Client: The target is L-fucose mutarotase from Jannaschia: MLIGLHPALNADVLHALRAMGHGDTLVLVDTNFPADSTGRRTTYGRSLSMENVDTRDAMDAILSLFPLDSFTDDFAATMAVVGDAATVPQVHLDAKAALEAVGETRRVPAVERFAFYKLSKAAYVIIQTGERRPYGNVMLRKGIVGPDGRAG

The starting minibinder is: GLSQAEHTEQFVRRFPPSTYEDDRAPQALINDLDEAEDNRAAARRRGGRGLRRARRNVREAREAVIAFLRAQDKGDPAYRRALRRAIRALRAH

Predicted starting complex, target first:
Amino acid sequence: MLIGLHPALNADVLHALRAMGHGDTLVLVDTNFPADSTGRRTTYGRSLSMENVDTRDAMDAILSLFPLDSFTDDFAATMAVVGDAATVPQVHLDAKAALEAVGETRRVPAVERFAFYKLSKAAYVIIQTGERRPYGNVMLRKGIVGPDGRAG
Amino acid sequence: GLSQAEHTEQFVRRFPPSTYEDDRAPQALINDLDEAEDNRAAARRRGGRGLRRARRNVREAREAVIAFLRAQDKGDPAYRRALRRAIRALRAH
Repeated sequence: MLIGLHPALNADVLHALRAMGHGDTLVLVDTNFPADSTGRRTTYGRSLSMENVDTRDAMDAILSLFPLDSFTDDFAATMAVVGDAATVPQVHLDAKAALEAVGETRRVPAVERFAFYKLSKAAYVIIQTGERRPYGNVMLRKGIVGPDGRAG
Repeated sequence: GLSQAEHTEQFVRRFPPSTYEDDRAPQALINDLDEAEDNRAAARRRGGRGLRRARRNVREAREAVIAFLRAQDKGDPAYRRALRRAIRALRAH
């Protein structure tokens, strides 16, 4: 363990977060997402785990040190509920609350299921959490850190 | 031309998630078929080394998709009719 890190940030997750560049994406996924088969398609080449935390806790852990992209509108996305795109599951409200906790207020669109699977295969890495609720799937796009050590 | 994985995705989109025993299993099978198709293309680019195995892997992934979709048939004539068309398209590749 290291001083100052959220305890859910294991070595593999830290490695991936540091290796990602500006514009690369990660996708947090629930326990039922096809994480293994999707992860084999990503740049990282395999899925990672944060199995001891739910979506909110995983988001808090990652956002404690992960800069969000400010150069495009597509900095984040969730997966729309199939057959009822107007429904906002509690897990999506939890993800939004985690973003708000670090000062991020931009809109997070819910993306159609199969479009979300395409975004997931294009990601740098898939990280599977211990989230057991359906639709616990959130894409985040990495921004930059300026010379002052702040998100740019 | 759609790939076999893309044909499968189009079929799966046509039916509600309740059609499938595990609503994420179709995507895992689509991912496996997509990977197998890409590996076959890569084997061809390498001058055919490993192409026999890559072709076998595509065939196996395709048949796993077909077997899964057949197992979801609960007697709906629209499903059966769409499935027969999808199988013909997949096996024509």

Consultant: Every structure and every shift in binding discussed here is a prediction, not a measurement.

Client: Does swapping the binder's aspartate 34 to tryptophan tend to improve or spoil binding?

Consultant: It is predicted to spoil it. Asp34, on the binder's second helix, forms salt bridges with the target's Arg41 and Lys121. With tryptophan there, the binder has no reliable placement on the target. A bulky, neutral ring probably cannot stand in for a carboxylate between positive charges. The starting design remains the incumbent.

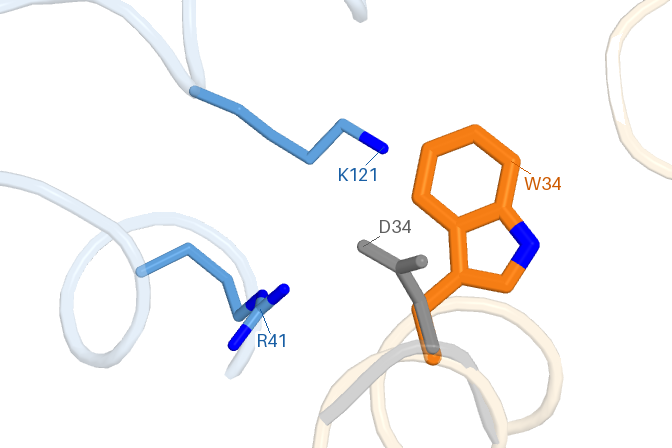
Aspartate 34 to tryptophan, overlaid on the earlier pose, with the old side chain gray, the new one orange and the target's Arg41 and Lys121 blue. Throughout, dashed lines are the polar contacts of just the one model drawn; the text follows the consensus of the predictions, so the two can differ.

Client: Does glutamate 35 to alanine strengthen binding?

Consultant: No, predicted binding gets weaker, and the incumbent stays. Glu35, also on the second helix, makes a salt bridge with the target's Arg40 and rests against Arg41. The variant's position on the target is uncertain, plausibly because alanine has neither the charge nor the reach to engage those arginines.

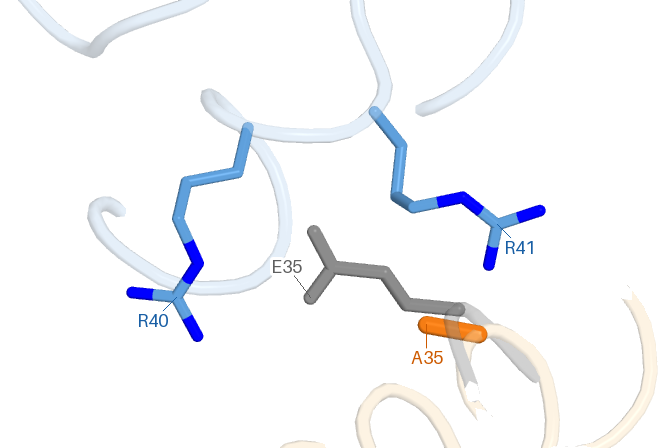
Glutamate 35 to alanine, beside the target's Arg40 and Arg41.

Client: Would arginine 24 to glutamine make a stronger or a weaker candidate?

Consultant: Stronger, the predictions suggest. Arg24, early in the binder's second helix, lies against the target's Asn32. Gln24 keeps that contact, adds one with Pro34 and hydrogen bonds to Tyr117. The shorter, neutral amide seems to fit these uncharged side chains more closely. This variant becomes the incumbent.

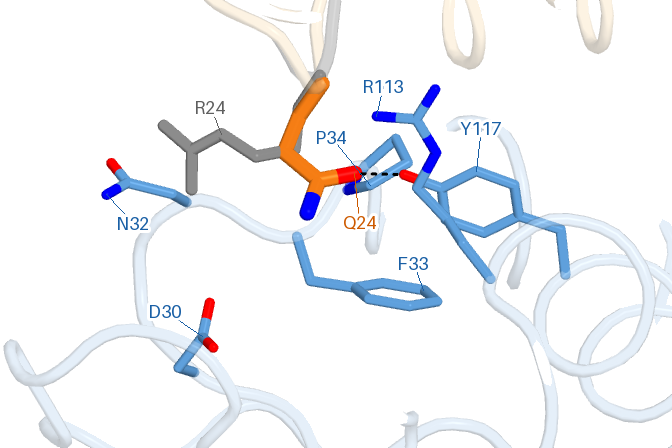
Arginine 24 to glutamine, with target residues including Asn32, Pro34 and Tyr117.

Client: Pick the word for binding after valine 12 to alanine: stronger or weaker?

Consultant: Weaker, by a large predicted margin, so Val12 stays. From the binder's first helix it presses on the target's Phe114, whereas the alanine variant finds no convincing bound arrangement. Valine's branched side chain likely gives the aromatic ring hydrophobic cover that a lone methyl cannot.

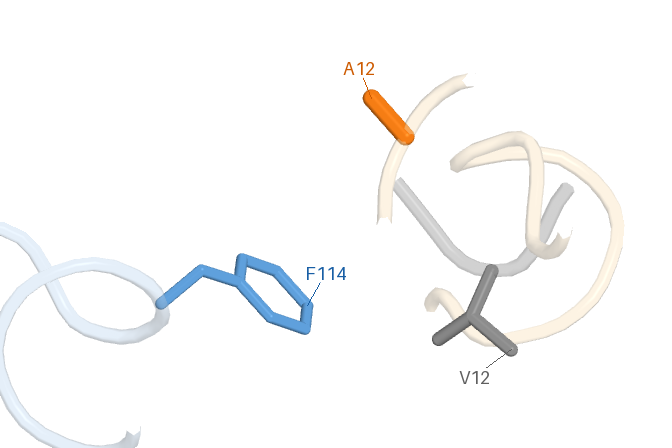
Valine 12 to alanine, overlaid on the earlier pose, beside the target's Phe114.

Client: Is glutamine 27 to tyrosine likely to improve binding or spoil it?

Consultant: It is expected to spoil it badly. Gln27, on the binder's second helix, nestles against the target's Pro34 and Tyr117. With tyrosine, no trustworthy complex emerges. My inference is that the rigid ring is too large for a space that suits a flexible amide. The swap is dropped.

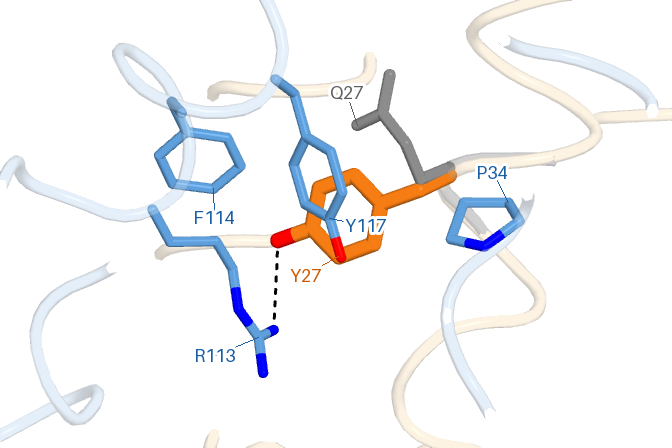
Glutamine 27 to tyrosine, with the target's Pro34, Arg113, Phe114 and Tyr117.

Client: Does glutamate 9 to threonine make binding stronger?

Consultant: No, modelled binding weakens, and the incumbent holds. Glu9, on the binder's first helix, touches the target's Phe114, and so does Thr9. The binder's Gln24 even gains a contact with the target's Phe33, so the contacts do not explain this loss.

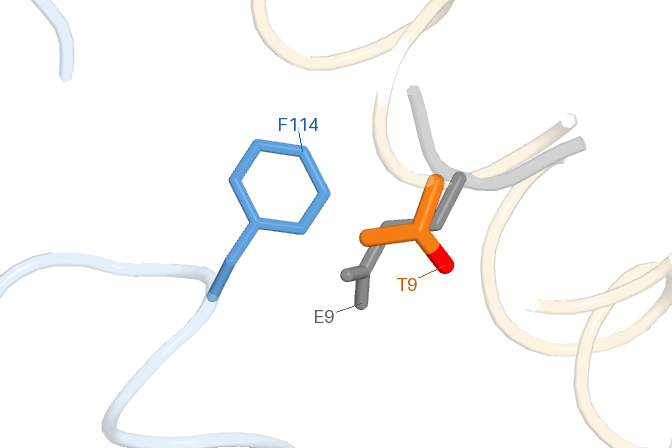
Glutamate 9 to threonine, beside the target's Phe114.

Client: Would the glutamate 35 to proline variant be a stronger or a weaker candidate?

Consultant: Far weaker, by prediction, so Glu35 stays. Proline cannot reproduce its salt bridge to the target's Arg40, and the variant has no dependable docked position. Alanine also removes the charge but costs less. The extra penalty may arise because proline lacks a backbone amide hydrogen and tends to distort a helix.

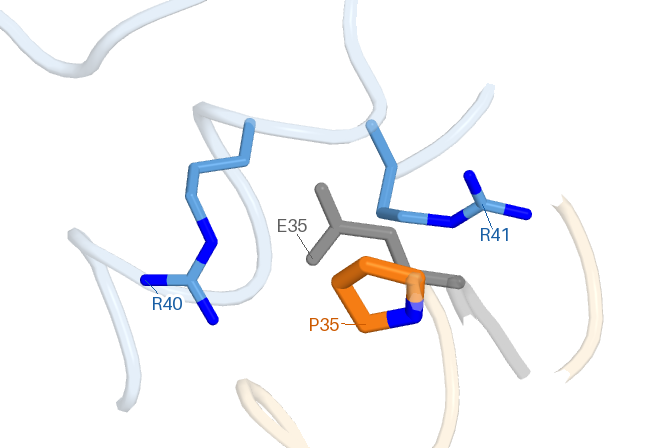
Glutamate 35 to proline, overlaid on the earlier pose, with the target's Arg40 and Arg41.

Client: Which word fits binding with arginine 13 to glutamate: stronger or weaker?

Consultant: Weaker, as computed. Arg13, on the binder's first helix, forms a salt bridge with the target's Glu112 and leans on Phe114. After the swap, it is unclear how the binder would sit. Reversing the charge presumably turns attraction to Glu112 into repulsion. The incumbent keeps its arginine.

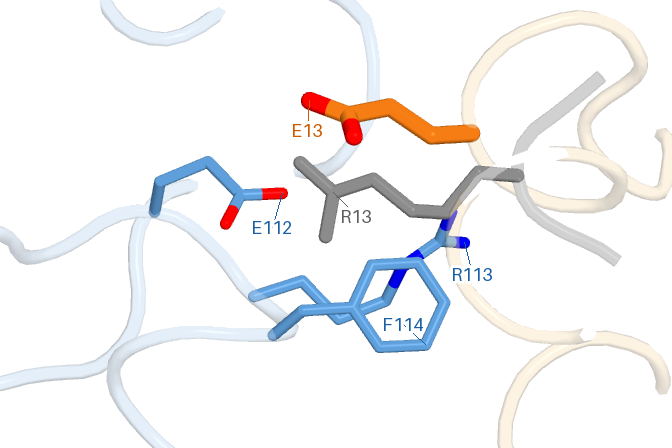
Arginine 13 to glutamate, with the target's Glu112, Arg113 and Phe114.

Client: Does proline 26 to leucine tend to improve or spoil binding?

Consultant: It is predicted to improve it greatly. Neither residue, at this spot in the second helix, keeps a lasting contact with the target, and the gains appear elsewhere. The binder's Pro16 now meets the target's Val82, its Tyr20 hydrogen bonds to the target's backbone at Tyr135, and its Gln24 reaches the target's Phe33. Leucine favors a helix far more than proline does, so it may let this stretch settle into a better fit. The new incumbent carries both Gln24 and Leu26.

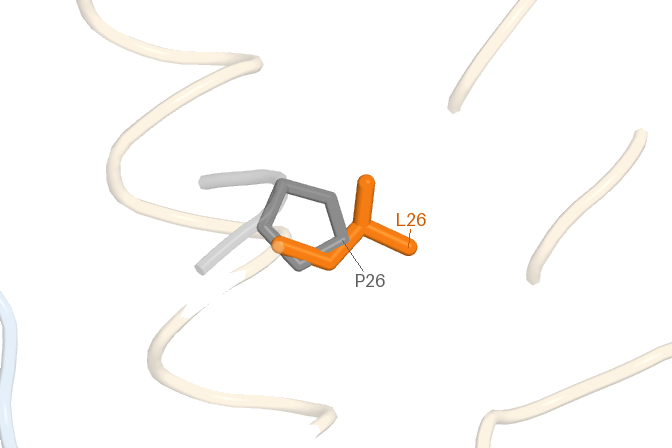
Proline 26 to leucine, with no target residue near enough to be drawn.

Client: Does asparagine 31 to aspartate strengthen binding?

Consultant: No, expected binding gets weaker, so Asn31 stays. On the incumbent's second helix, it hydrogen bonds to the target's Ser37, Thr38 and Lys121. Aspartate holds on to Ser37 and forms a salt bridge with Lys121, but the Thr38 bond disappears, and the binder's Asp34 loses its own bridge to that lysine. The added charge seems to compete for a partner already in use, while giving up the amide's ability to donate hydrogen bonds.

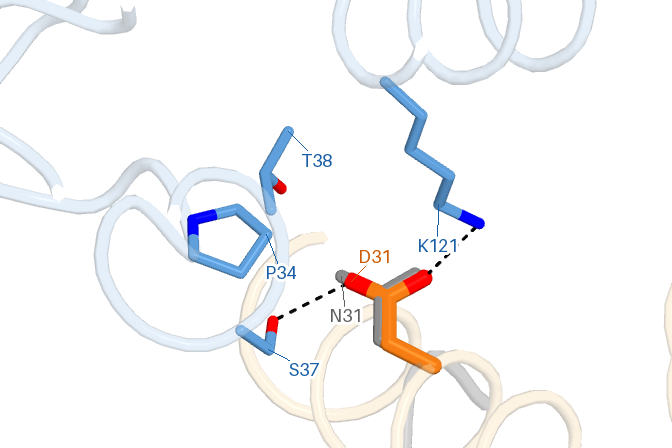
Asparagine 31 to aspartate, with the target's Pro34, Ser37, Thr38 and Lys121.

Client: Would glutamate 9 to tyrosine give a stronger or a weaker candidate?

Consultant: Weaker, it seems from the prediction, and the incumbent stands. Tyr9 still lies against the target's Phe114, and the binder's Asp23 gains packing against the target's Arg113, but the binder's Arg13 loses its salt bridge to the target's Glu112. That loss may matter here, though it does not occur in the threonine round. Both swaps suggest that touching Phe114 is not all that glutamate contributes.

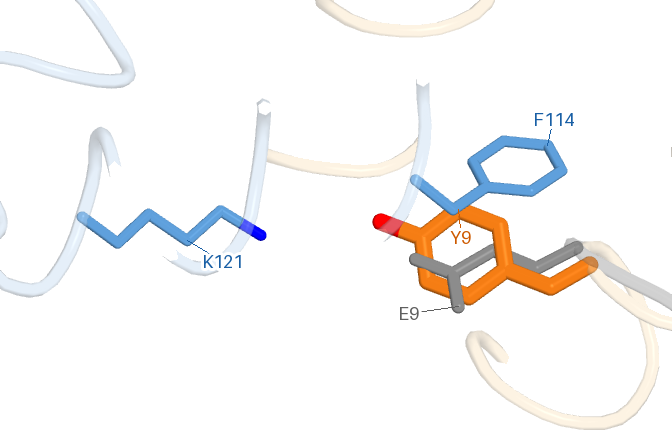
Glutamate 9 to tyrosine, with the target's Phe114 and Lys121.

Client: Choose a word for binding after aspartate 23 to glutamate: stronger or weaker?

Consultant: Neither; it is predicted to be about equal. At this second-helix position, either acid forms a salt bridge with the target's Arg113. The longer glutamate also reaches the target's Val82, without evident benefit, so charge appears to matter more than length. The incumbent keeps Asp23.

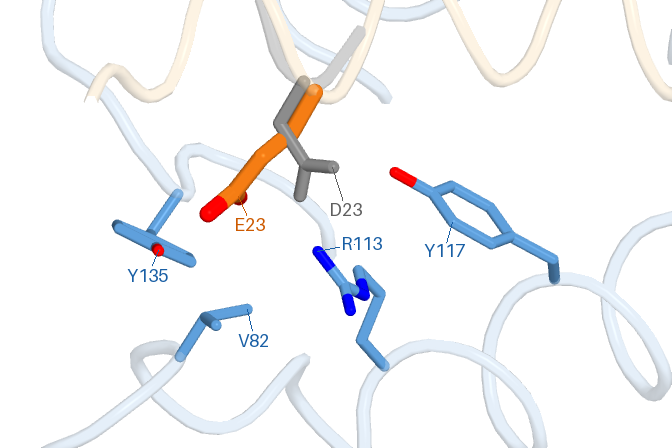
Aspartate 23 to glutamate, with the target's Val82, Arg113, Tyr117 and Tyr135.

Client: Should I expect tyrosine 20 to histidine to improve binding or spoil it?

Consultant: The prediction is that it spoils it severely. Tyr20, near the start of the binder's second helix, hydrogen bonds to the target's Asp30, Asn137 and Tyr135 backbone, and fits against Asp30, Asn32, Pro134 and Tyr135. Histidine retains only the packing with Pro134 and Tyr135 and a hydrogen bond to the latter. The binder's Pro16 also loses the target's Val82, and its Gln24 loses the target's Phe33 and Pro34. The smaller ring probably cannot span this site as tyrosine and its hydroxyl do, which may loosen the neighbors too. Tyr20 stays.

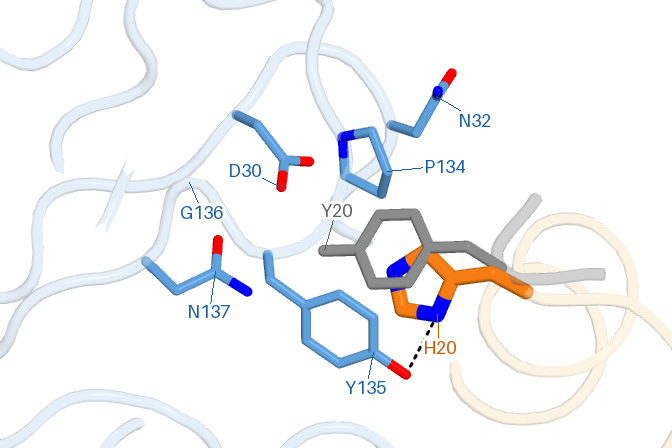
Tyrosine 20 to histidine, with target residues including Asp30, Pro134, Tyr135 and Asn137.

Client: Does asparagine 39 to glutamine strengthen binding?

Consultant: No, computed binding stays about the same. Further along the binder's second helix, neither side chain consistently touches the target, so exchanging similar amides likely changes little. The swap is not kept.

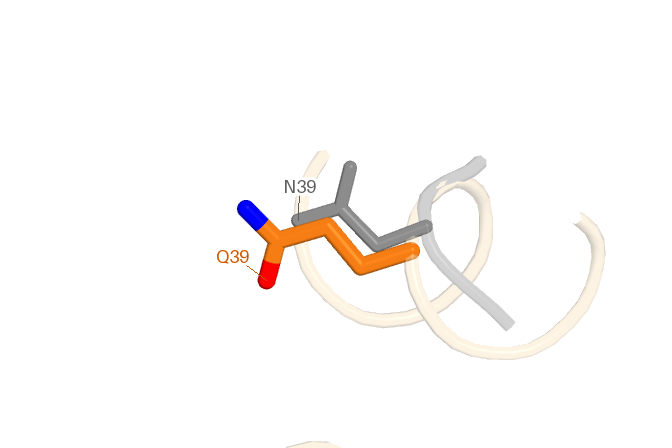
Asparagine 39 to glutamine, with no target residue close enough to show.

Client: Would glutamate 21 to aspartate be a stronger or a weaker candidate?

Consultant: Neither; it is modelled as equivalent. Glu21, on the binder's second helix, only grazes the target's Asn32, while Asp21 hydrogen bonds to it. That bond may merely replace one with water, or be offset by aspartate's poorer fit in helices. The incumbent is unchanged.

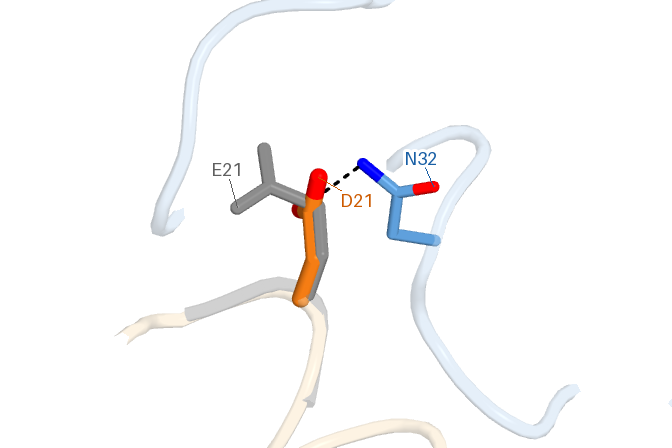
Glutamate 21 to aspartate, beside the target's Asn32.

Client: Which design comes out best overall?

Consultant: The one carrying arginine 24 to glutamine and proline 26 to leucine. Its predicted binding is far better than the starting design's, and its interface is modelled with confidence. Its sequence is: GLSQAEHTEQFVRRFPPSTYEDDQALQALINDLDEAEDNRAAARRRGGRGLRRARRNVREAREAVIAFLRAQDKGDPAYRRALRRAIRALRAH

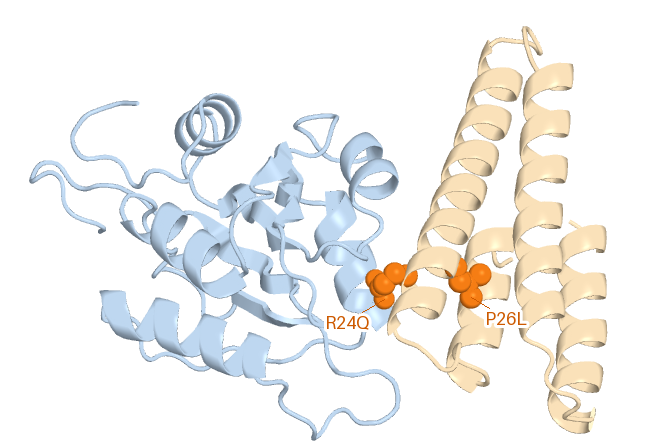
The whole final complex, with the target pale blue, the binder pale orange and the side chains that differ from the start as orange spheres.

Client: What does this target want from a binder?

Consultant: The predictions favor acids along the second helix, with Asp32, Asp34, Glu35 and Asp38 facing the target's Arg40, Arg41 and Lys121, and either acid at position 23 facing its Arg113. Between them, they favor neutral amides: Gln24 and Gln27 against the target's Pro34 and Tyr117, and Asn31 bonding to its Ser37, Thr38 and Lys121. Position 20 calls for tyrosine's ring and hydroxyl, reaching the target's Asp30, Tyr135 and Asn137. On the first helix, Glu9, Val12 and Arg13 gather around the target's Phe114, with the arginine also pairing with its Glu112.

They disfavor removing or reversing the paired charges, replacing Glu9 with threonine or tyrosine, shrinking Val12 or Tyr20, putting a large ring at 27, or adding an acid at 31. They also favor keeping proline out of the second helix, even at position 26, which makes no regular contact with the target.